# Design review: a minibinder against an archaeal MIP18 family-like domain-containing protein

The surface covered by the binder on this archaeal MIP18 family-like domain-containing protein spanned two helices and their neighbouring loops, with a largely hydrophobic centre and a polar rim.

Target sequence: MPTEKEVIAALKQIIDPHSNISVYEMGLISELKVSKSSVSLTFRPTSQFCPLGVQLAHNIQRRLKQLKGTEKADVKVIGHVHEQMINKSLSEV

Starting binder, 80 residues: SAYDRKVEKLFKEVVILRLEALLAEARKHSGSKAILAEVRKMFDQLIEDYKIFKSQNDLKNKKLIKEVKRLAKEVEKALN

Co-folded model of the target and the binder:
Amino acid sequence: MPTEKEVIAALKQIIDPHSNISVYEMGLISELKVSKSSVSLTFRPTSQFCPLGVQLAHNIQRRLKQLKGTEKADVKVIGHVHEQMINKSLSEV
Amino acid sequence: SAYDRKVEKLFKEVVILRLEALLAEARKHSGSKAILAEVRKMFDQLIEDYKIFKSQNDLKNKKLIKEVKRLAKEVEKALN
Repeated sequence: MPTEKEVIAALKQIIDPHSNISVYEMGLISELKVSKSSVSLTFRPTSQFCPLGVQLAHNIQRRLKQLKGTEKADVKVIGHVHEQMINKSLSEV
Repeated sequence: SAYDRKVEKLFKEVVILRLEALLAEARKHSGSKAILAEVRKMFDQLIEDYKIFKSQNDLKNKKLIKEVKRLAKEVEKALN
């Protein structure tokens, strides 16, 4: 079962290339929920137009799924003009 | 990997859509220095983001790379 500490540590390793500060420390993560075998969170990119939000969102999901005991990582993107495309891609595991 | 190809494809599709929107905006407002300056700022940021992705990833989809380069040249032309 993943712990909240392990999840936060993973998020601190995912760096926003504009600021060189992690997505967690920048406050881009909200609604973080850690349960028996799943993690869910909401990710808001720094800009509604930033195409790097695509890569960041997928890196978040991939890193969370790699945590020991994590079977499901639900990442929801908000605040992006193409969020529907990104969220569709995230749901296609 | 299939994951990496999915992310690369989606990233480039988003870049292409953004370039098309910027090109349309530049052409529509070719007489407005204020609007073109705003489009220039957004274009420069988009190109920088593309370069960041390129530096972090081994781009493999040659067709999408060519389309990004073509559209970027069109936007540059419309802004000058």

Target F49, P51, L52 and V54 formed the centre, beside H82, M85 and I86, while Q55, H58 and R62 lined one edge. The binder's first helix ran across this surface, and its second reached target P17, H18 and the stretch from F49 to Q55.

All structures and binding changes were computed, and none was checked by experiment. Each round mutated the best design so far, called the reference, and was compared with it.

## The first helix across the target face

In round 1, K6M was annotated as strongly reducing predicted affinity. The lysine had hydrogen-bonded to the backbone of target S89, whereas methionine lay against target V54, M85, I86 and S89. The binder shifted, gaining some packing but losing the links from its Y3 and D4 to the backbone of target H58 and to R62. That rearrangement may have cost more than the methionine itself.

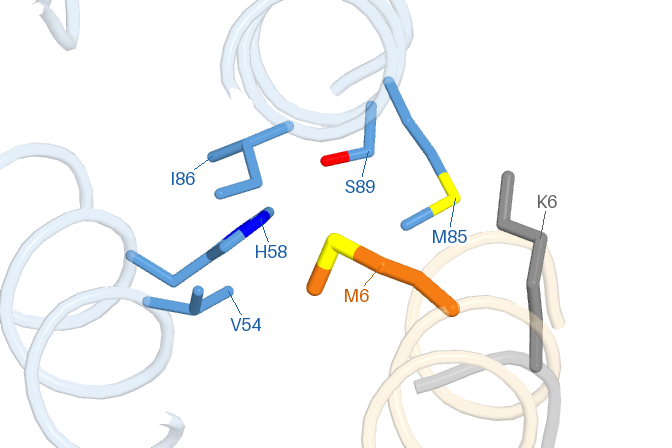
Binder K6M near target V54, H58, M85, I86 and S89, with the old binder laid onto the new pose, the old side chain gray, the new one orange and target residues blue. Throughout, dashed lines are the polar contacts of just the one model drawn; only those that persist from model to model count as bonds in the text.

Engineered into the reference in round 2, L17N greatly loosened predicted binding. Leucine had rested on target H82 and M85, but asparagine reached only H82. A polar amide was probably a poor partner for the nonpolar methionine.

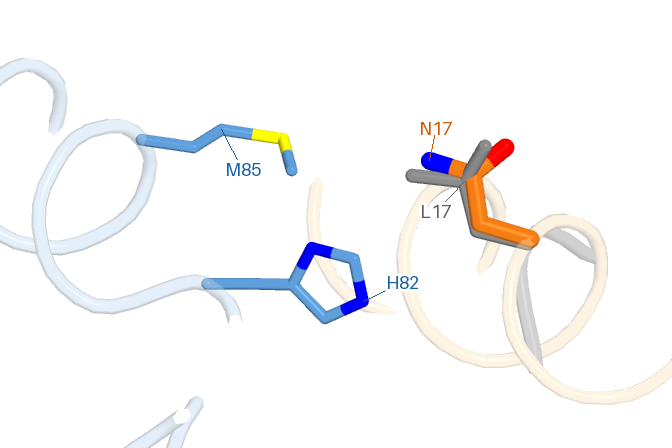
Binder L17N beside target H82 and M85.

As a result of Y3E and V14I in round 3, predicted affinity increased, and this variant became the reference. Binder Y3 had leaned on target H58 and R62 and bonded to the H58 backbone; glutamate hydrogen-bonded to H58 and formed a salt bridge with R62. At binder position 14, the larger isoleucine kept target P51 and H82 while exchanging V54 for H80 and I86. Binder K6 also moved from target S89 to a salt bridge with E92. Charge pairing, fuller packing or both could have helped.

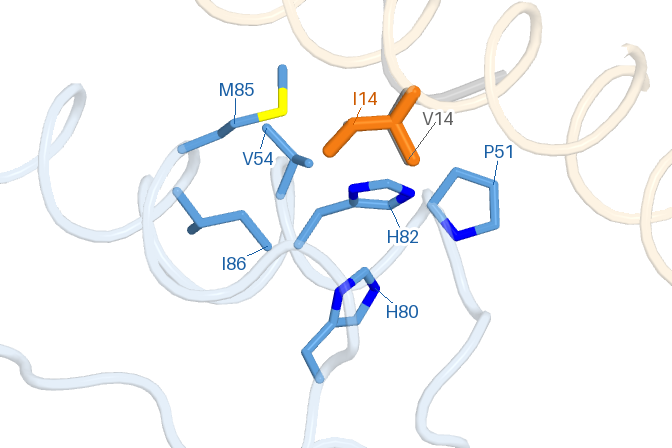
Binder V14I among target P51, V54, H80, H82, M85 and I86.

In round 4, R18M pushed predicted binding downward. Methionine kept the arginine's contact with target F49 and added P51, and the salt bridge from binder K6 disappeared. The contacts offered no clear cause, though arginine's flat, charged tip may have suited the aromatic ring.

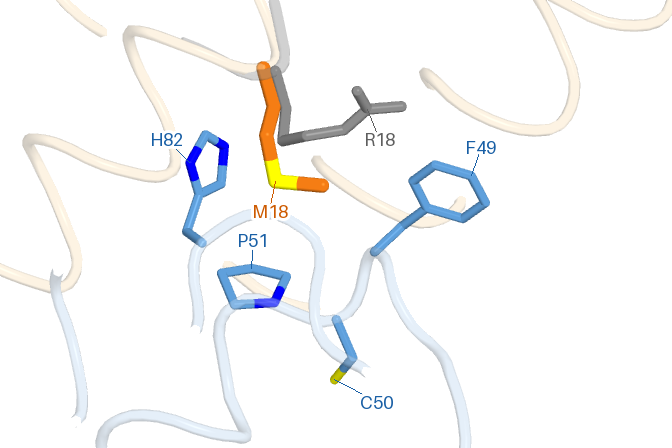
Binder R18M near target F49, C50, P51 and H82.

Round 5's pair, V7H and I14M, was classed as sharply reducing predicted affinity. Binder V7 had sat against target Q55 and H58, and binder I14 between target P51 and H82. The variant could not be placed reliably, so its contacts were unknown. Either site may have needed a compact, branched side chain.

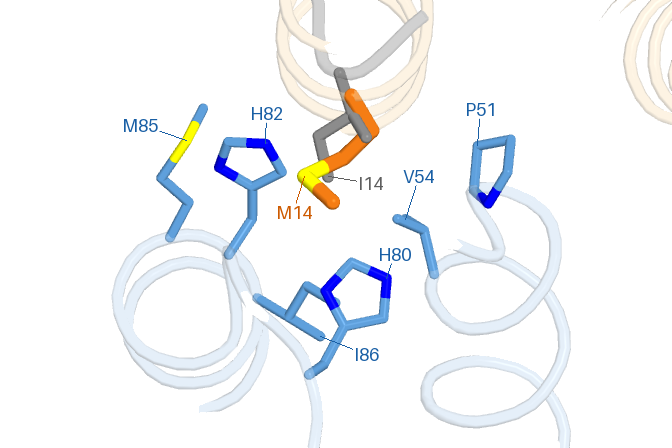
Binder I14M, laid onto the earlier design's pose, near target P51, V54, H82 and I86.

Introduced together in round 6, E3S and R18I loosened modelled binding. Serine only grazed target R62, giving up the glutamate's salt bridge and its hydrogen bond to H58. Isoleucine, like arginine, met target F49. The lost polar links were a plausible cause, but neither mutation was tested alone.

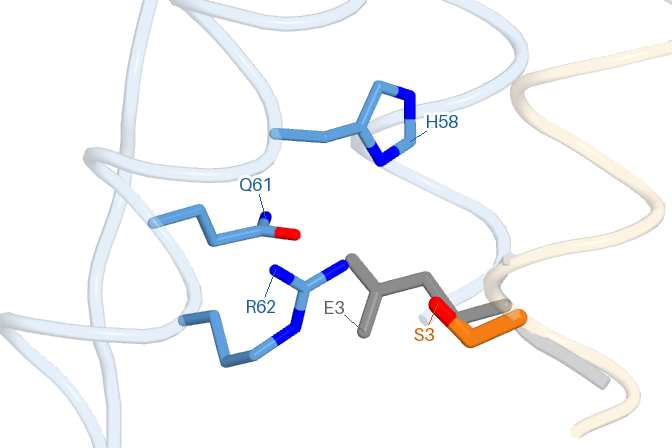
Binder E3S near target H58, Q61 and R62.

## Outlying positions and the second helix

With K12L in round 7, predicted affinity rose, and the mutation joined Y3E and V14I in the reference. Neither side chain at this first-helix position made a lasting target contact, and the salt bridge between binder K6 and target E92 was lost. The contacts did not explain the gain; an effect on the binder's own fold was one possibility.

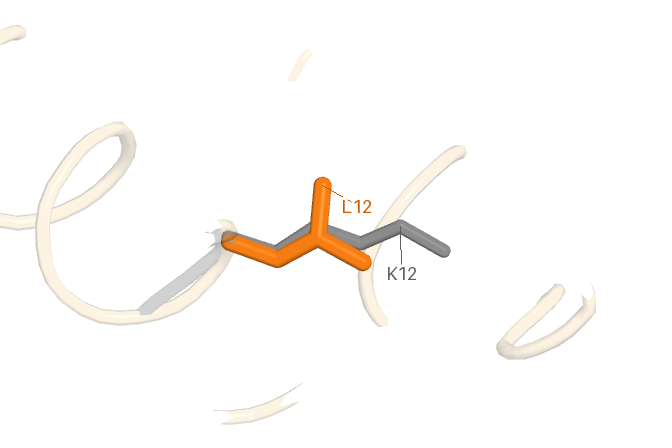
Binder K12L, with no target residue close enough to draw.

In round 8, F53V drove predicted binding far downward. From the second helix, phenylalanine had covered target L52 and Q55, while valine reached only Q55. Binder F11 also lost target L52, and binder Q56 lost its hydrogen bond to target Q55. The large ring appeared to support this whole cluster.

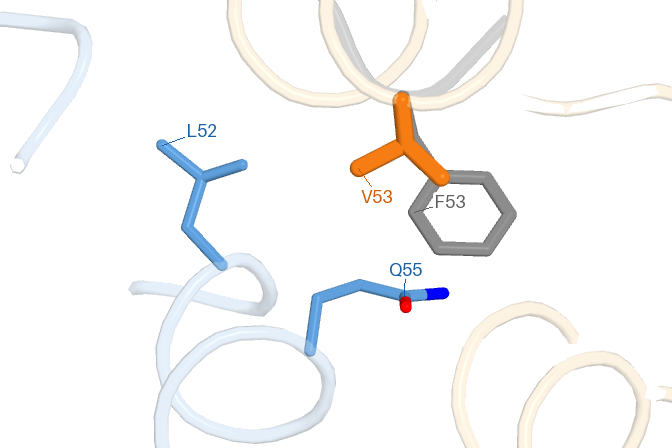
Binder F53V beside target L52 and Q55.

The prediction for N61D in round 9 was roughly affinity-neutral, and the reference stood. This binder loop position had no stable target contact before or after, which probably explained its tolerance of a negative charge.

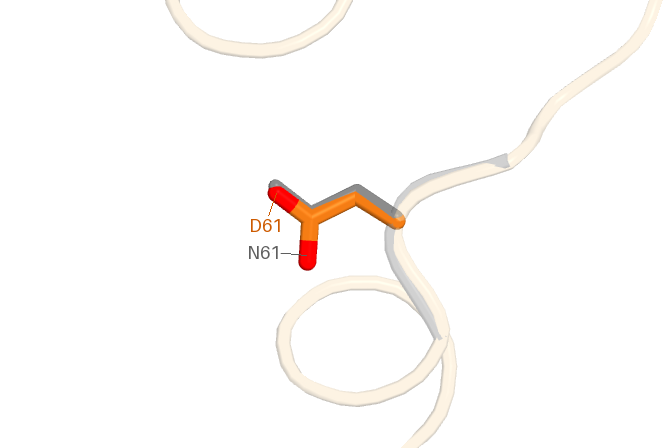
Binder N61D, with no target residue within drawing range.

## The edge along target Q55, H58 and R62

Built into the reference in round 10, K6M and F53Y approximately preserved predicted binding and were not kept. Binder K6 had by then only brushed target H58, S89, E92 and V93, and methionine settled against S89. Tyrosine retained the phenylalanine's contacts with target L52 and Q55. The earlier penalty for K6M therefore seemed to depend on the surrounding sequence.

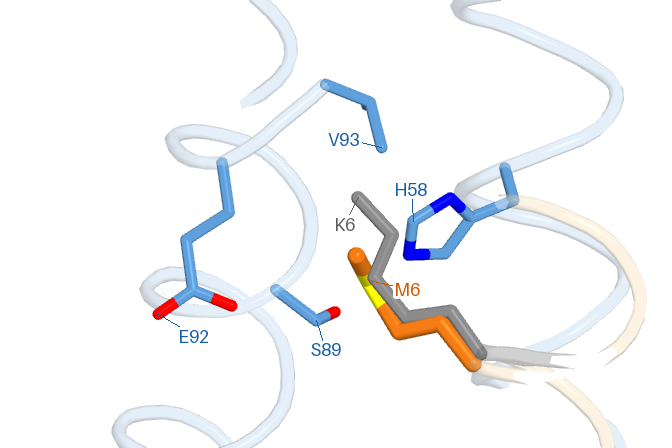
Binder K6M near target H58, S89, E92 and V93.

Following E3K and M42I in round 11, computed affinity decreased. Lysine lay along target H58 and hydrogen-bonded to Q61, but replaced the salt bridge to R62 with two nearby positive charges. On the second helix, isoleucine lost the methionine's contact with target F49, and binder L10 also parted from target I86. Both repulsion and reduced packing may have contributed.

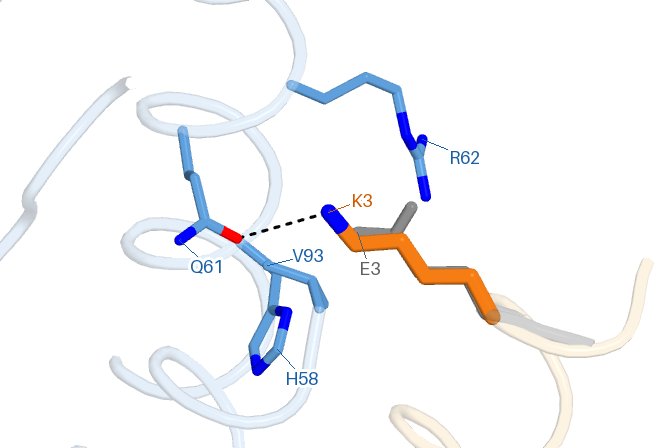
Binder E3K near target H58, Q61, R62 and V93.

Alone in round 12, F53Y moved predicted binding essentially nowhere and was not adopted. Both rings covered target L52 and Q55, suggesting that aromatic bulk mattered and the added hydroxyl did little.

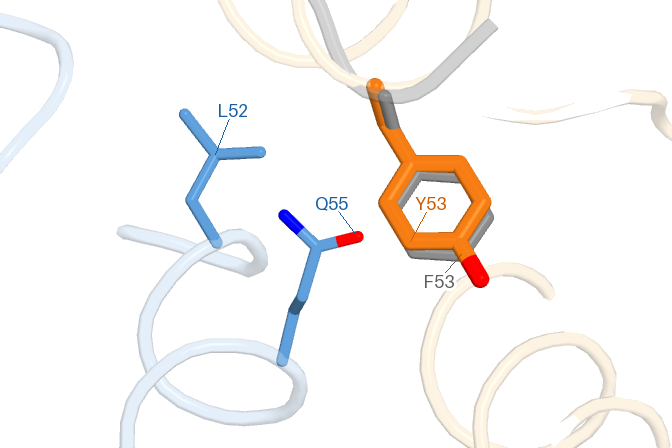
Binder F53Y beside target L52 and Q55.

In round 13, R18K with Q56H was annotated as lowering predicted affinity. Lysine still met target F49, but histidine lost the glutamine's hydrogen bond to target Q55, and binder L17 slipped off target M85. Keeping the charge at binder position 18 did not protect this pair, although the blame could not be divided.

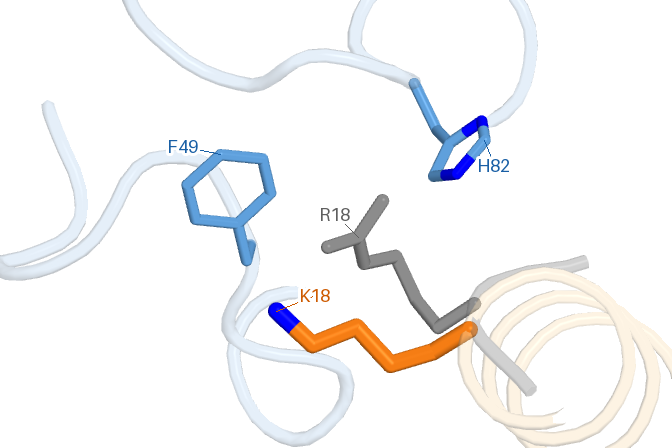
Binder R18K near target F49 and H82.

Placed in the reference in round 14, F53N and Q56T weakened modelled binding. Asparagine kept target L52 but not Q55, and threonine made no lasting contact. Hydrogen bonds from binder positions 56 and 57 to target Q55 vanished, as did that from binder E3 to target H58. The shorter side chains probably left Q55 poorly engaged.

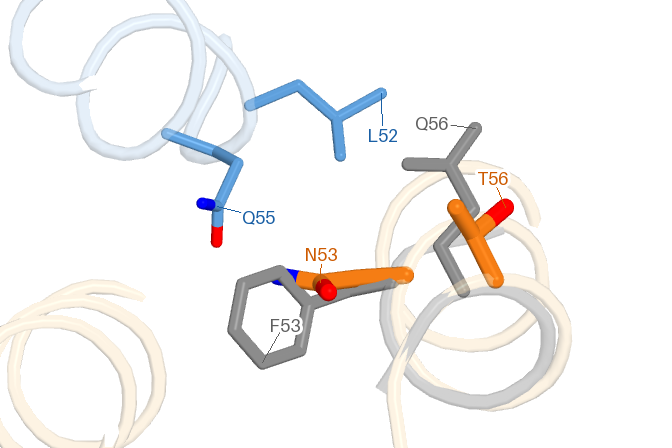
Binder F53N and Q56T beside target L52 and Q55.

## The third helix and the interface margins

After E13K and R70K in round 15, predicted affinity held about level, and the reference was retained. Binder E13, on the first helix, had only skimmed target M85, and lysine made no persistent contact. Position 70, on the binder's third helix, had none in either form, so there was apparently little to lose.

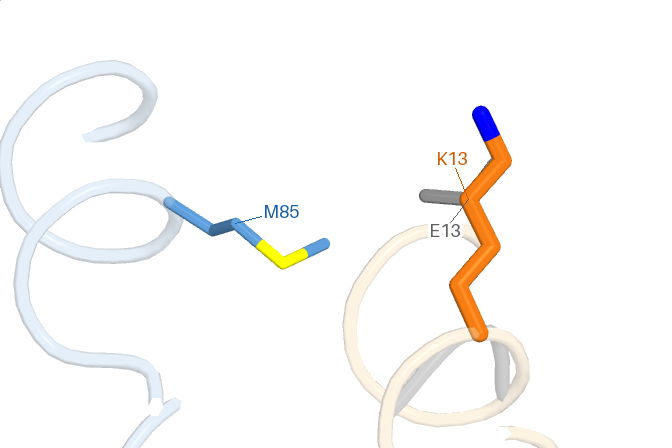
Binder E13K near target M85.

In round 16, V68L pushed predicted binding neither way to any real degree and was left out. Neither valine nor leucine engaged the target from this third-helix site, consistent with a conservative change outside the interface.

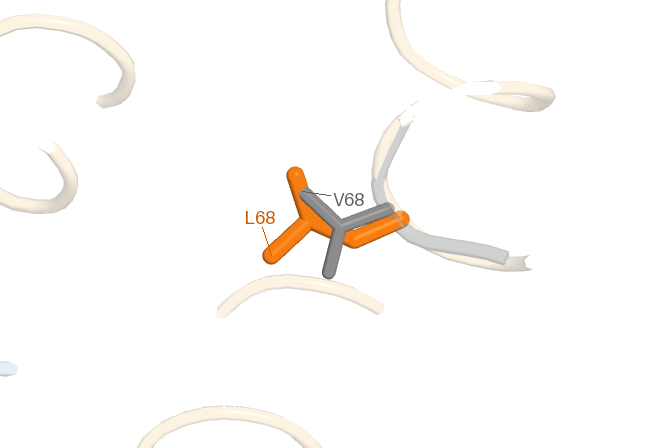
Binder V68L, with no target residue near enough to show.

Round 17 combined E3K and I52P, a pair predicted to be strongly affinity-reducing. Binder position 3 lost target H58 and R62, and position 52 lost target P17 and L52. Binder Q56 and N57 also stopped hydrogen-bonding to target Q55. Proline lacks the backbone amide hydrogen that a helix uses, so it may have distorted the second helix, although it was never tested alone.

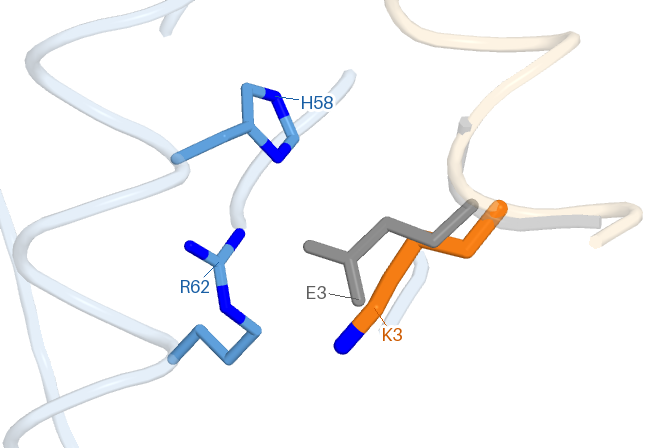
Binder E3K near target H58 and R62.

## The interface as a whole

The best design was the round 7 reference, carrying Y3E, K12L and V14I. It was predicted to bind far better than the starting binder, with a confidently modelled interface.

Final sequence: SAEDRKVEKLFLEIVILRLEALLAEARKHSGSKAILAEVRKMFDQLIEDYKIFKSQNDLKNKKLIKEVKRLAKEVEKALN

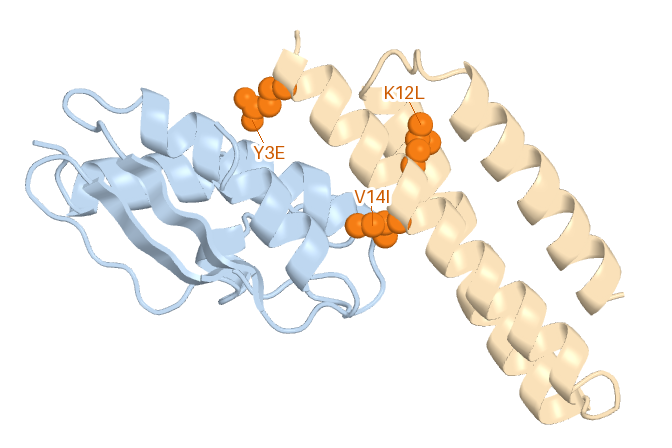
The final complex, with the target pale blue, the binder pale orange and the side chains changed by Y3E, K12L and V14I as orange spheres.

The predictions favored a hydrophobic first-helix face, with binder L10, F11, I14 and L17 over target P51, L52, V54, H82, M85 and I86. They also favored an aromatic residue, phenylalanine or tyrosine, at binder position 53 against target L52 and Q55, and arginine at binder position 18 against target F49. At the rim, the preferred design paired acidic binder E3 and D4 with target R62, and the amides of binder Q56 and N57 with target Q55, though positions 3 and 56 were varied only in combinations and 4 and 57 not at all.

The clearest things to avoid, by these predictions, were a small polar residue at binder position 17, a small side chain at 53 and replacement of R18. Paired mutations also argued, less directly, against a positive charge facing target R62, proline in the binder's second helix, and histidine at binder position 7 together with methionine at 14.